# A nanobody against the phosphocarrier protein HPr

A proline, just past the end of a helix, sits at the centre of this site on HPr, a phosphocarrier protein from Bacillales. The binder was a nanobody (VHH), numbered here sequentially along its chain. Every structure and every gain or loss below came from computer prediction, with no laboratory measurement.

Target: MEKSFKITTAEGLHARPATILVSSVSPFTASVELLYNNKSVNLKSIMGVMAQAVPAGAVVTISANGTDAEELISKVTEVIISQGLGEEC

Starting nanobody: QVQLQESGGGLVQAGGSLRLSCAASGSIFPIISMGWYRQAPGKQRELVAAIPIVFLWYYANSVKGRFTISRDNAANTVYLQMNSLKPEDTAVYYCNVGILDWLLDLEYYWGQGTQVTVSS

Co-folded model of the target and the binder:
């Protein structure tokens, strides 16, 4: 299951947005990846997310696989919007 | 060295209440995530409730409306108030904390577990 987002933070997925995003998905058992620029990283790793160097305005895709993947995608979507990290696209 | 001290488990009749607590000590780094998981005999460990970061609260559907998670950041302590307990809630409950290390990654620590038994 996957969903795409446009990143709207001025600093992109810098340390604070990355920490929020990673923390929000970590309680789930599903595997989850962040896809950007034809590269995927483990969305449960803050360093992995920061290494992507996702800039403001970029489109990313979050892809989850596992028994709780649907709930994971739902919760991460809520967090991205409520914390001002991005928009659905 | 990070240490987790769990307390509050025990035996209770159906419909009763228990309050679990877990105090984290020995960390010089910020504690970001705190939560509770449980594992019943013959089942996989499942998320019960979590505060993955100070402004987010997650609950398993099976406990919504009955359990409340809270944390005291000054005491580095997480609580689970369990009301309207059912026999299905019988499990070992594990405290889990995520601590930000000097490399800006989350490291997770688990408590030893505390038994909760709900009799019918």
């Amino acid at each position: 299951m996957e969903k795409s987002f446009k990143i709207t933070t001025a600093e992109g997925l810098h340390a604070r947005p990355a920490t929020i995003l990673v923390s929000s998905v970590s309680p789930f058992t599903a595997s989850v990846e962040l896809l950007y620029n034809n590269k995927s990283v483990n969305l449960k790793s803050i360093m992995g997310v920061m290494a992507q160097a996702v800039p403001a305005g970029a489109v990313v895709t979050i892809s989850a696989n596992g028994t709780d993947a649907e709930e994971l995608i739902s919760k991460v979507t809520e967090v991205i919007i409520s914390q001002g990290l991005g928009e659905e696209c | 060295q990070v240490q987790l001290q769990e307390s509050g488990g025990g035996l209770v009749q159906a419909g009763g209440s228990l309050r679990l607590s877990c105090a984290a000590s020995g960390s010089i780094f910020p504690i970001i995530s705190m939560g509770w998981y449980r594992q019943a005999p013959g089942k996989q460990r499942e998320l019960v409730a979590a505060i993955p970061i100070v402004f987010l609260w997650y609950y398993a559907n099976s406990v919504k409306g009955r359990f409340t998670i809270s944390r005291d950041n000054a005491a580095n302590t997480v609580y689970l108030q369990m009301n309207s307990l059912k026999p299905e809630d019988t499990a070992v409950y594990y405290c889990n904390v995520g601590i930000l290390d000097w490399l800006l990654d989350l490291e997770y620590y688990w408590g030893q577990g505390t038994q909760v038994t709900v009799s019918s």

At the start, the target's P27 lay against nanobody residues L47, A50, P52 and Y58, while Y37 hydrogen-bonded to its backbone. CDR2 also covered the target's helical I20, S23, S24, K75, V79 and Q83, and CDR3 reached S26, I46 and M47. All replacements were in the nanobody. Each variant was built on and compared with the reference, meaning the best design up to that point.

## Variant 1

P52I + I53L + G98K + L106I increased predicted affinity and became the reference. In CDR2, I52 kept the proline's contacts with target S23 and P27 and added S24, while L53 stayed on I20 and S23. In CDR3, K98 reached target S26 where glycine had made no steady contact, and position 106 remained peripheral.

The nanobody's L47 and L100 gained packing on F28 and I46 respectively, and W57 gained a backbone hydrogen bond to K75. F55 left I20, and L56 and Y58 lost their packing and backbone hydrogen bond, respectively, at S24. Broader coverage may explain the gain, but no single replacement could be credited.

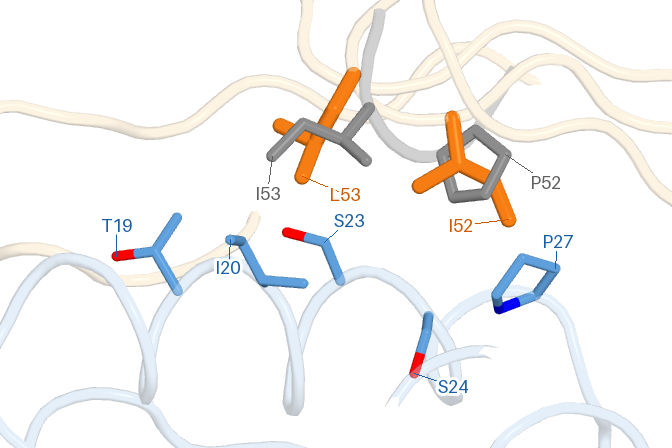
P52I + I53L beside target I20, S23, S24 and P27, with old side chains gray, new ones orange and target residues blue. These views use one predicted model apiece and draw its polar contacts as dashes; the description keeps to bonds found in a majority of the models.

## Variant 2

With I52A + F55V + L56T, predicted affinity decreased sharply, and the complex could not be modelled reliably. These CDR2 positions had covered target S23, S24, P27, V79 and Q83. All three side chains shrank, which plausibly left too little nonpolar surface against the helices.

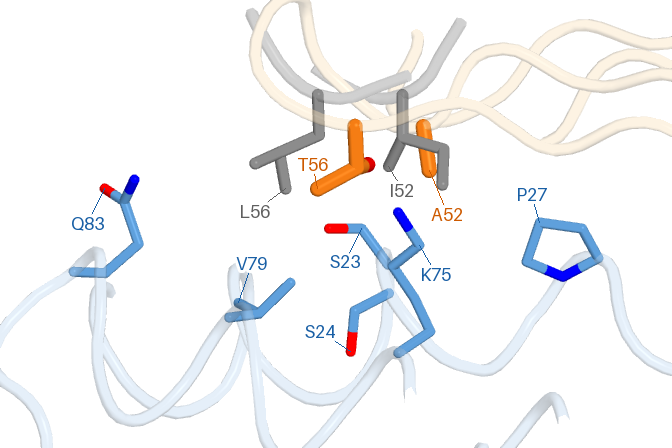
I52A + L56T near target S23, S24, P27 and V79.

## Variant 3

L53D + L56M + L100I brought a large decrease in predicted affinity. M56 and I100 retained their predecessors' contacts with target V79 and I46, but D53 no longer held I20 and S23. The nanobody's F55 also left Q83, although Y58 gained E71. The aspartate was the likeliest cause, since a charged group is a poor partner for isoleucine.

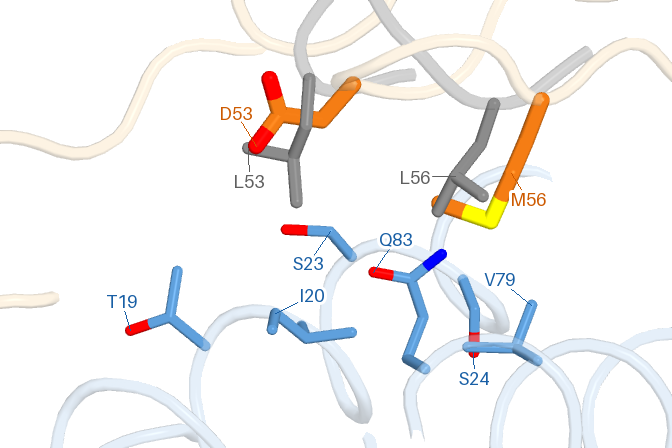
L56M + L53D with target I20, S23, V79 and Q83.

## Variant 4

Predicted affinity increased with S33V + L56M, making this the new reference. In CDR1, serine had only grazed target P27, whereas valine lightly touched S23 and S26 as well. M56 rested on V79 as leucine had, and the nanobody's I106 now packed against I46. Valine may have filled the space beside the helix better. The presence of L56M here also suggested that it was not the main problem in variant 3.

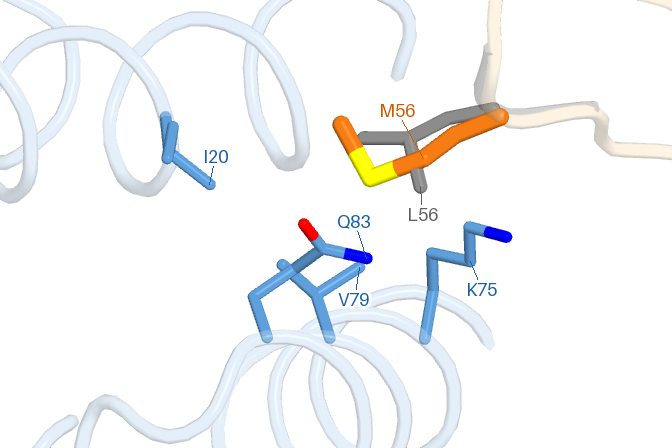
L56M among target I20, K75, V79 and Q83.

## Variant 5

Y58L + L103W decreased predicted affinity. The CDR2 tyrosine had lain against target F28 and E71; leucine kept F28 and exchanged E71 for P27 and K75. In CDR3, tryptophan only brushed M47, like the leucine before it. The contacts did not clearly explain the decrease.

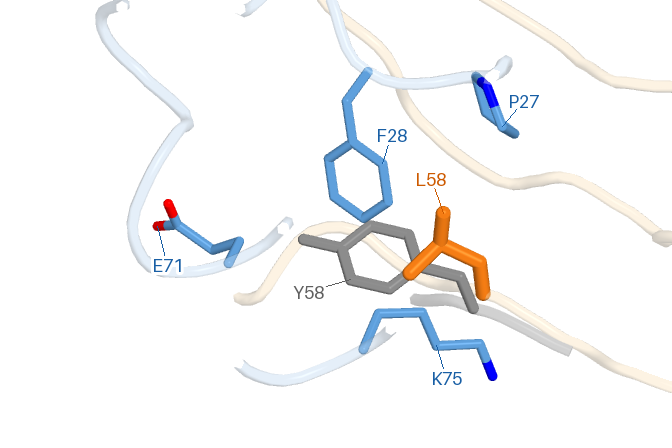
Y58L with target P27, F28, E71 and K75.

## Variant 6

V54E + Y58A + L103S + Y108S left predicted affinity essentially unchanged, and the reference stayed. Position 54 had no steady contact before or after, S103 still grazed target M47, and S108 gave up faint contacts with S26 and K44. A58 kept F28 but lost E71, which the nanobody's N61 picked up. In this combination, neither tyrosine ring appeared essential.

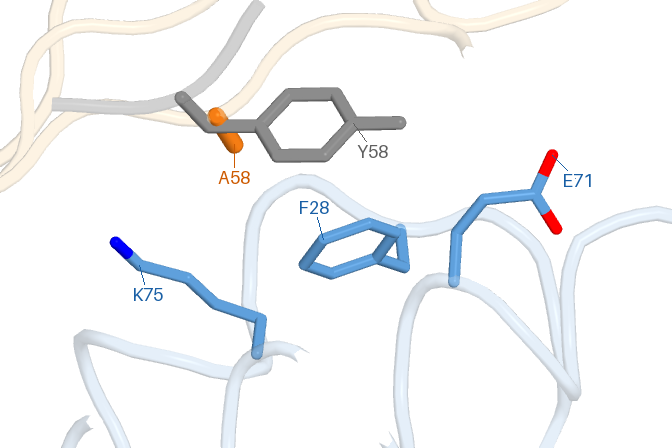
Y58A beside target F28, E71 and K75.

## Variant 7

V33Y + W57F + L104P caused a steep decrease in predicted affinity and yielded no dependable structure of the complex. In the reference, V33 sat beside target S23, S26 and P27, W57 bonded to K75 through the backbone, and L104 lay on I46 and M47. Tyrosine may have crowded the helix, or proline may have distorted CDR3.

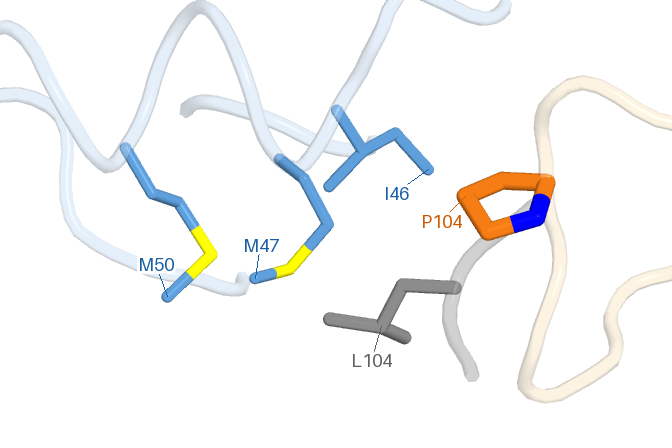
L104P near target I46, M47 and M50, with the variant laid onto the earlier design's pose.

## Variant 8

For I52Y + L53Y + F55N + Y58F, predicted affinity decreased greatly. Y52 kept the isoleucine's contacts, reached target K75 and hydrogen-bonded to the S24 backbone. F58 added K75 to F28 and E71, and the nanobody's M56 gained E78. However, Y53 only skimmed T19, I20 and S23, and N55 lost Q83. The new contacts apparently did not make up for looser packing at 53 and 55.

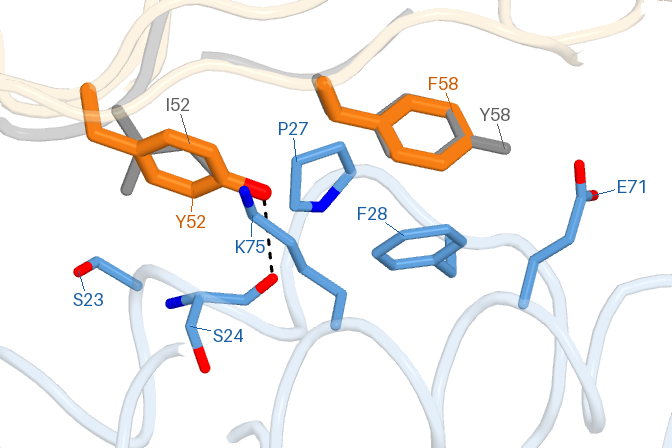
I52Y + Y58F with target S23, S24, P27, F28, E71 and K75.

## Variant 9

I32V + V33K + Y58W + I106R decreased predicted affinity severely, leaving the binding mode uncertain. The CDR1 pair had lightly touched target S23, Y58 had covered F28 and E71, and I106 had packed on I46. Placing long, charged side chains at 33 and 106, next to uncharged target residues, was one possible cause.

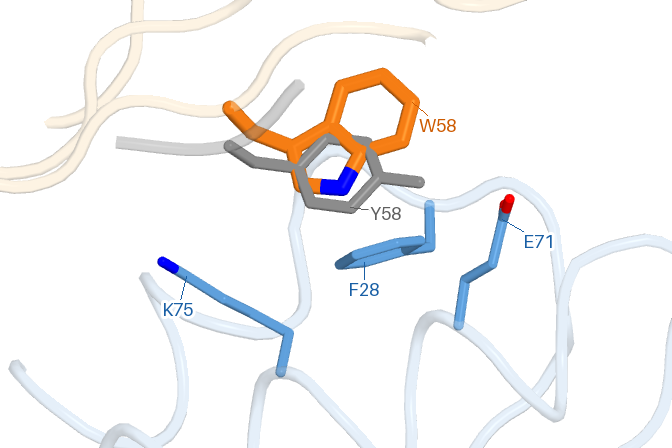
Y58W near target F28, E71 and K75.

## Variant 10

V54G + L103S + L104V gave an increase in predicted affinity and was carried forward as the reference. Position 54 still made no steady contact, S103 grazed target M47, and V104 gave up the leucine's packing on I46 and M47. The gains came elsewhere in the nanobody: W102 packed on I46, D105 hydrogen-bonded to S45, and Y37 packed on P27. Smaller side chains may have let CDR3 settle differently against the target.

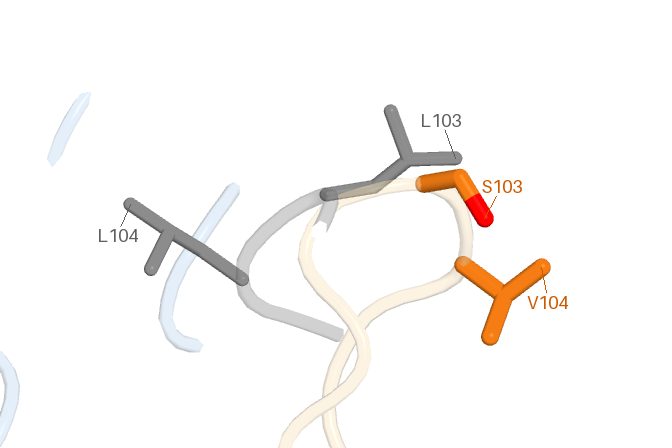
L104V + L103S, with the old binder laid onto the new pose and no target residue close enough to be drawn.

## Variant 11

A large decrease in predicted affinity followed L53Y + Y58F. Leucine had packed on target I20 and S23, whereas Y53 shifted to T19 and I20. F58 kept F28 and E71 and added K75. Variant 8 had shared both replacements and fared similarly. Since position 58 had tolerated alanine, a poor fit of the ring at 53 seemed more likely, though it was not isolated.

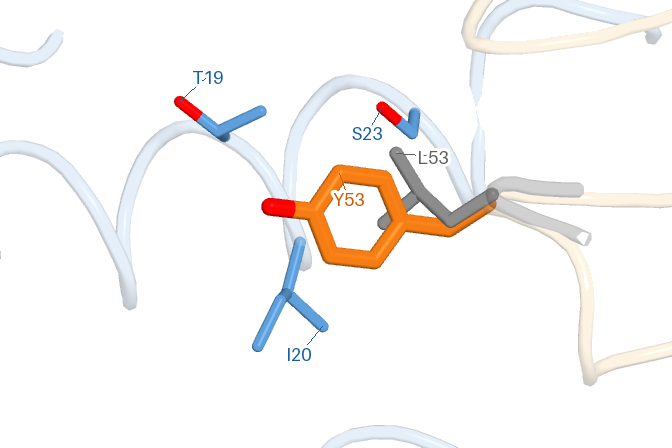
L53Y beside target T19, I20 and S23.

## Variant 12

I52F + L53P + K98Y + D105E sharply decreased predicted affinity, and no trustworthy arrangement emerged. The replacements altered the CDR2 pair covering target I20 through P27, the lysine on S26, and the aspartate that hydrogen-bonded to S45 and the backbone of I46 and M47. Even glutamate, with the same charge, might have been too long for that arrangement.

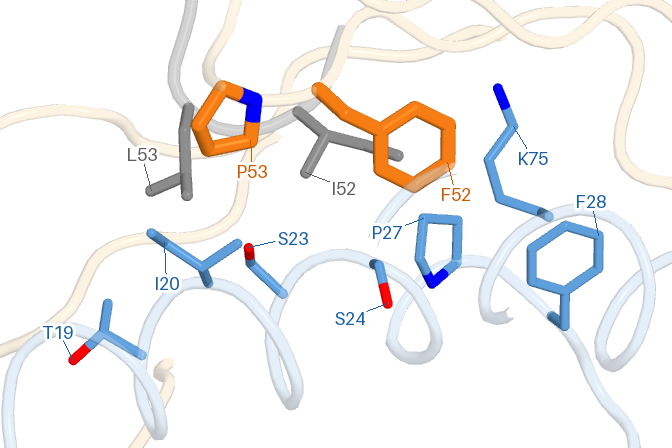
I52F + L53P near target I20, S23, S24 and P27.

## Variant 13

Predicted affinity decreased with L100M + D105W + Y108N, all in CDR3. M100 kept target I46 and added T19, while N108 lost weak contacts with S26 and K44. W105 merely brushed M47 and lacked the aspartate's hydrogen bonds. The nanobody's V104 gained M47, but W102 left I46. The lost bonds were the probable cost, as tryptophan cannot accept them as a carboxylate does.

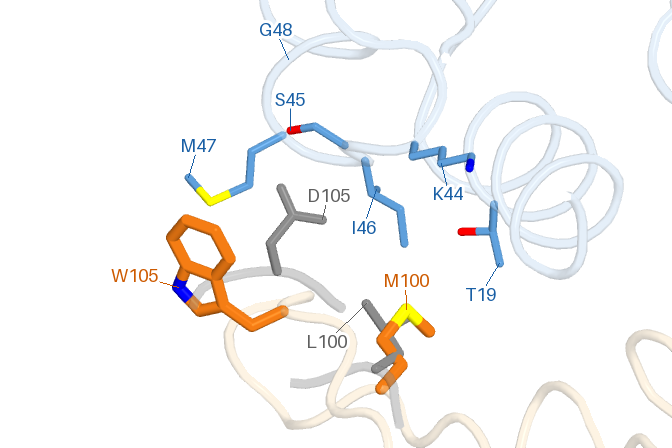
D105W + L100M with target T19, S45, I46 and M47.

## Variant 14

A50E + L100V + I106R + Y108W produced a major decrease in predicted affinity, with no reliable placement on HPr. A50 had sat against target P27, L100 and I106 against I46, and Y108 at the edge near S26 and K44. Charges at 50 and 106 probably suited those nonpolar contacts poorly. I106R had also been part of variant 9.

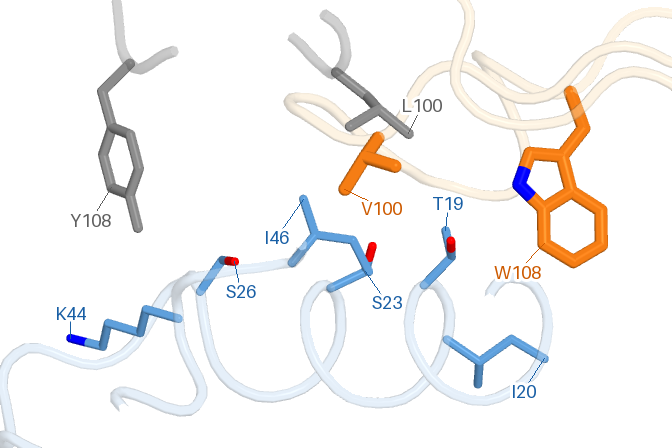
L100V + Y108W near target T19, S26, K44 and I46.

## Variant 15

With I52L + L53G + F55Y, predicted affinity decreased steeply. L52 kept target S24 and P27 but lost S23, G53 had no side chain to cover I20 and S23, and Y55 only grazed Q83. The nanobody's Y58 moved from E71 to K75. Uncovering the helix around S23 offered the simplest explanation.

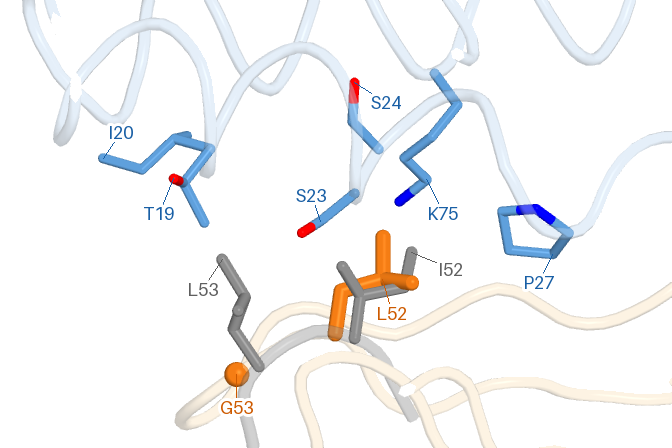
I52L + L53G with target I20, S23, S24 and P27.

## Variant 16

I52Y + D105F decreased predicted affinity by a wide margin. As in variant 8, Y52 added target K75 and a hydrogen bond to the S24 backbone. However, the nanobody's L53 lost I20 and S23, and Y37 lost its packing on P27. F105 rested on M47 without the aspartate's hydrogen bonds. The ring at 52 may have displaced its neighbours while the CDR3 anchor was also weakened.

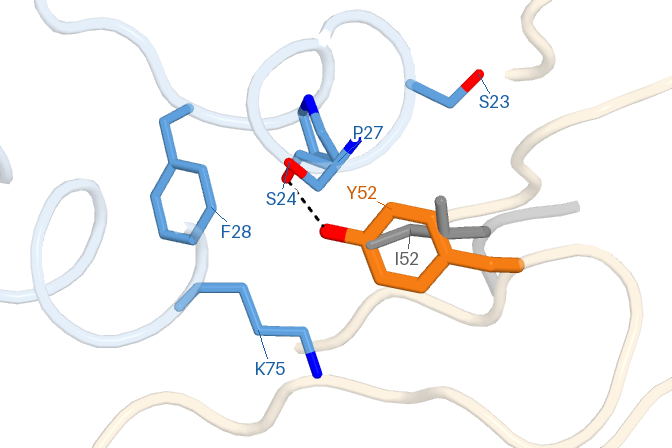
I52Y among target S23, S24, P27 and K75.

## Variant 17

F55W + K98E + Y108F led to a large decrease in predicted affinity, and the model could not place the nanobody with confidence. F55 had packed on target Q83 and K98 on S26, with Y108 making only light contact. The shorter, oppositely charged side chain at 98 or the larger ring at 55 could have been responsible.

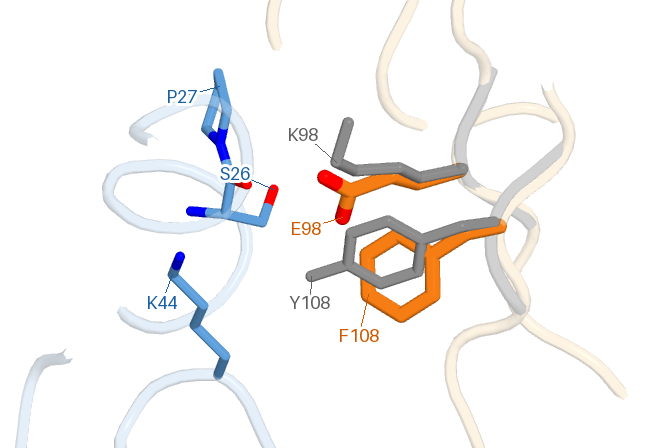
K98E + Y108F near target S26, P27 and K44, with the variant laid onto the earlier design's pose.

## Variant 18

Predicted affinity held about level with L100F + S103T + Y108P, so the reference was kept. F100 extended the leucine's contact from target I46 to M47, while T103 and P108 made no steady contact. The nanobody's L53 gained T19, but W102 lost I46 and Y58 lost E71. These gains and losses may have cancelled out.

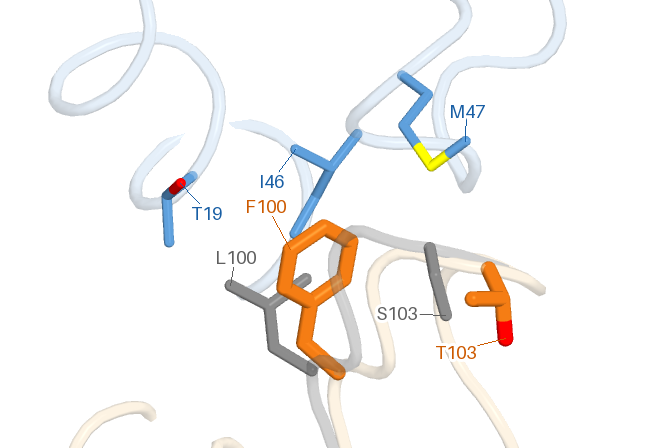
L100F + S103T with target T19, I46 and M47.

## The final design

Variant 10 was the best overall, with a confidently modelled interface and a large increase in predicted affinity over the start. It carried S33V + P52I + I53L + V54G + L56M + G98K + L103S + L104V + L106I.

Final nanobody: QVQLQESGGGLVQAGGSLRLSCAASGSIFPIIVMGWYRQAPGKQRELVAAIILGFMWYYANSVKGRFTISRDNAANTVYLQMNSLKPEDTAVYYCNVKILDWSVDIEYYWGQGTQVTVSS

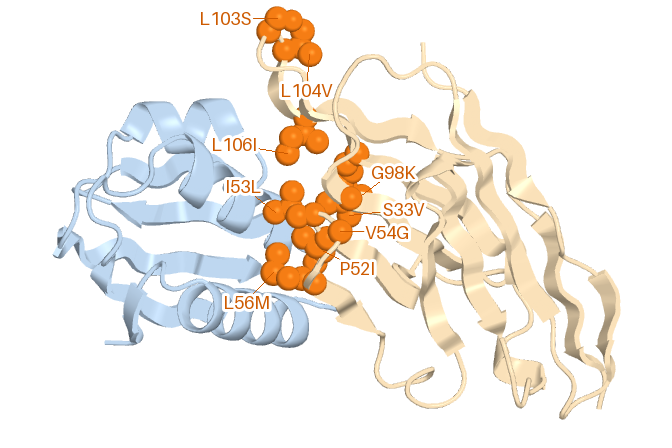
The final complex, with the target pale blue, the binder pale orange and side chains that differ from the start shown as orange spheres.

## What this target wants from a binder

The predictions favored close, mostly nonpolar packing around target P27 and the adjoining helix. The nanobody's Y37, L47 and A50 surrounded the proline, while V33, I52 and L53 covered the stretch from I20 to P27. F55 and M56 lay on target V79 and Q83, and K98 on S26. At the second patch, L100, W102 and I106 packed on target I46, while the short carboxylate of D105 bonded to S45 and the backbone of I46 and M47.

Binder positions 54, 103 and 108 contributed little direct contact and accepted small side chains. Position 58 tolerated alanine and position 100 phenylalanine, each in one combination.

Because replacements always came in groups, the cautions are inferences. The predictions favored keeping I52, L53, F55, K98 and D105, since every variant that replaced one of them lost predicted affinity. They argued against aromatic rings at 52 and 53, charges at the nonpolar contacts made by 33, 50, 53 and 106, and trading the hydrogen bonds of D105 for bulk.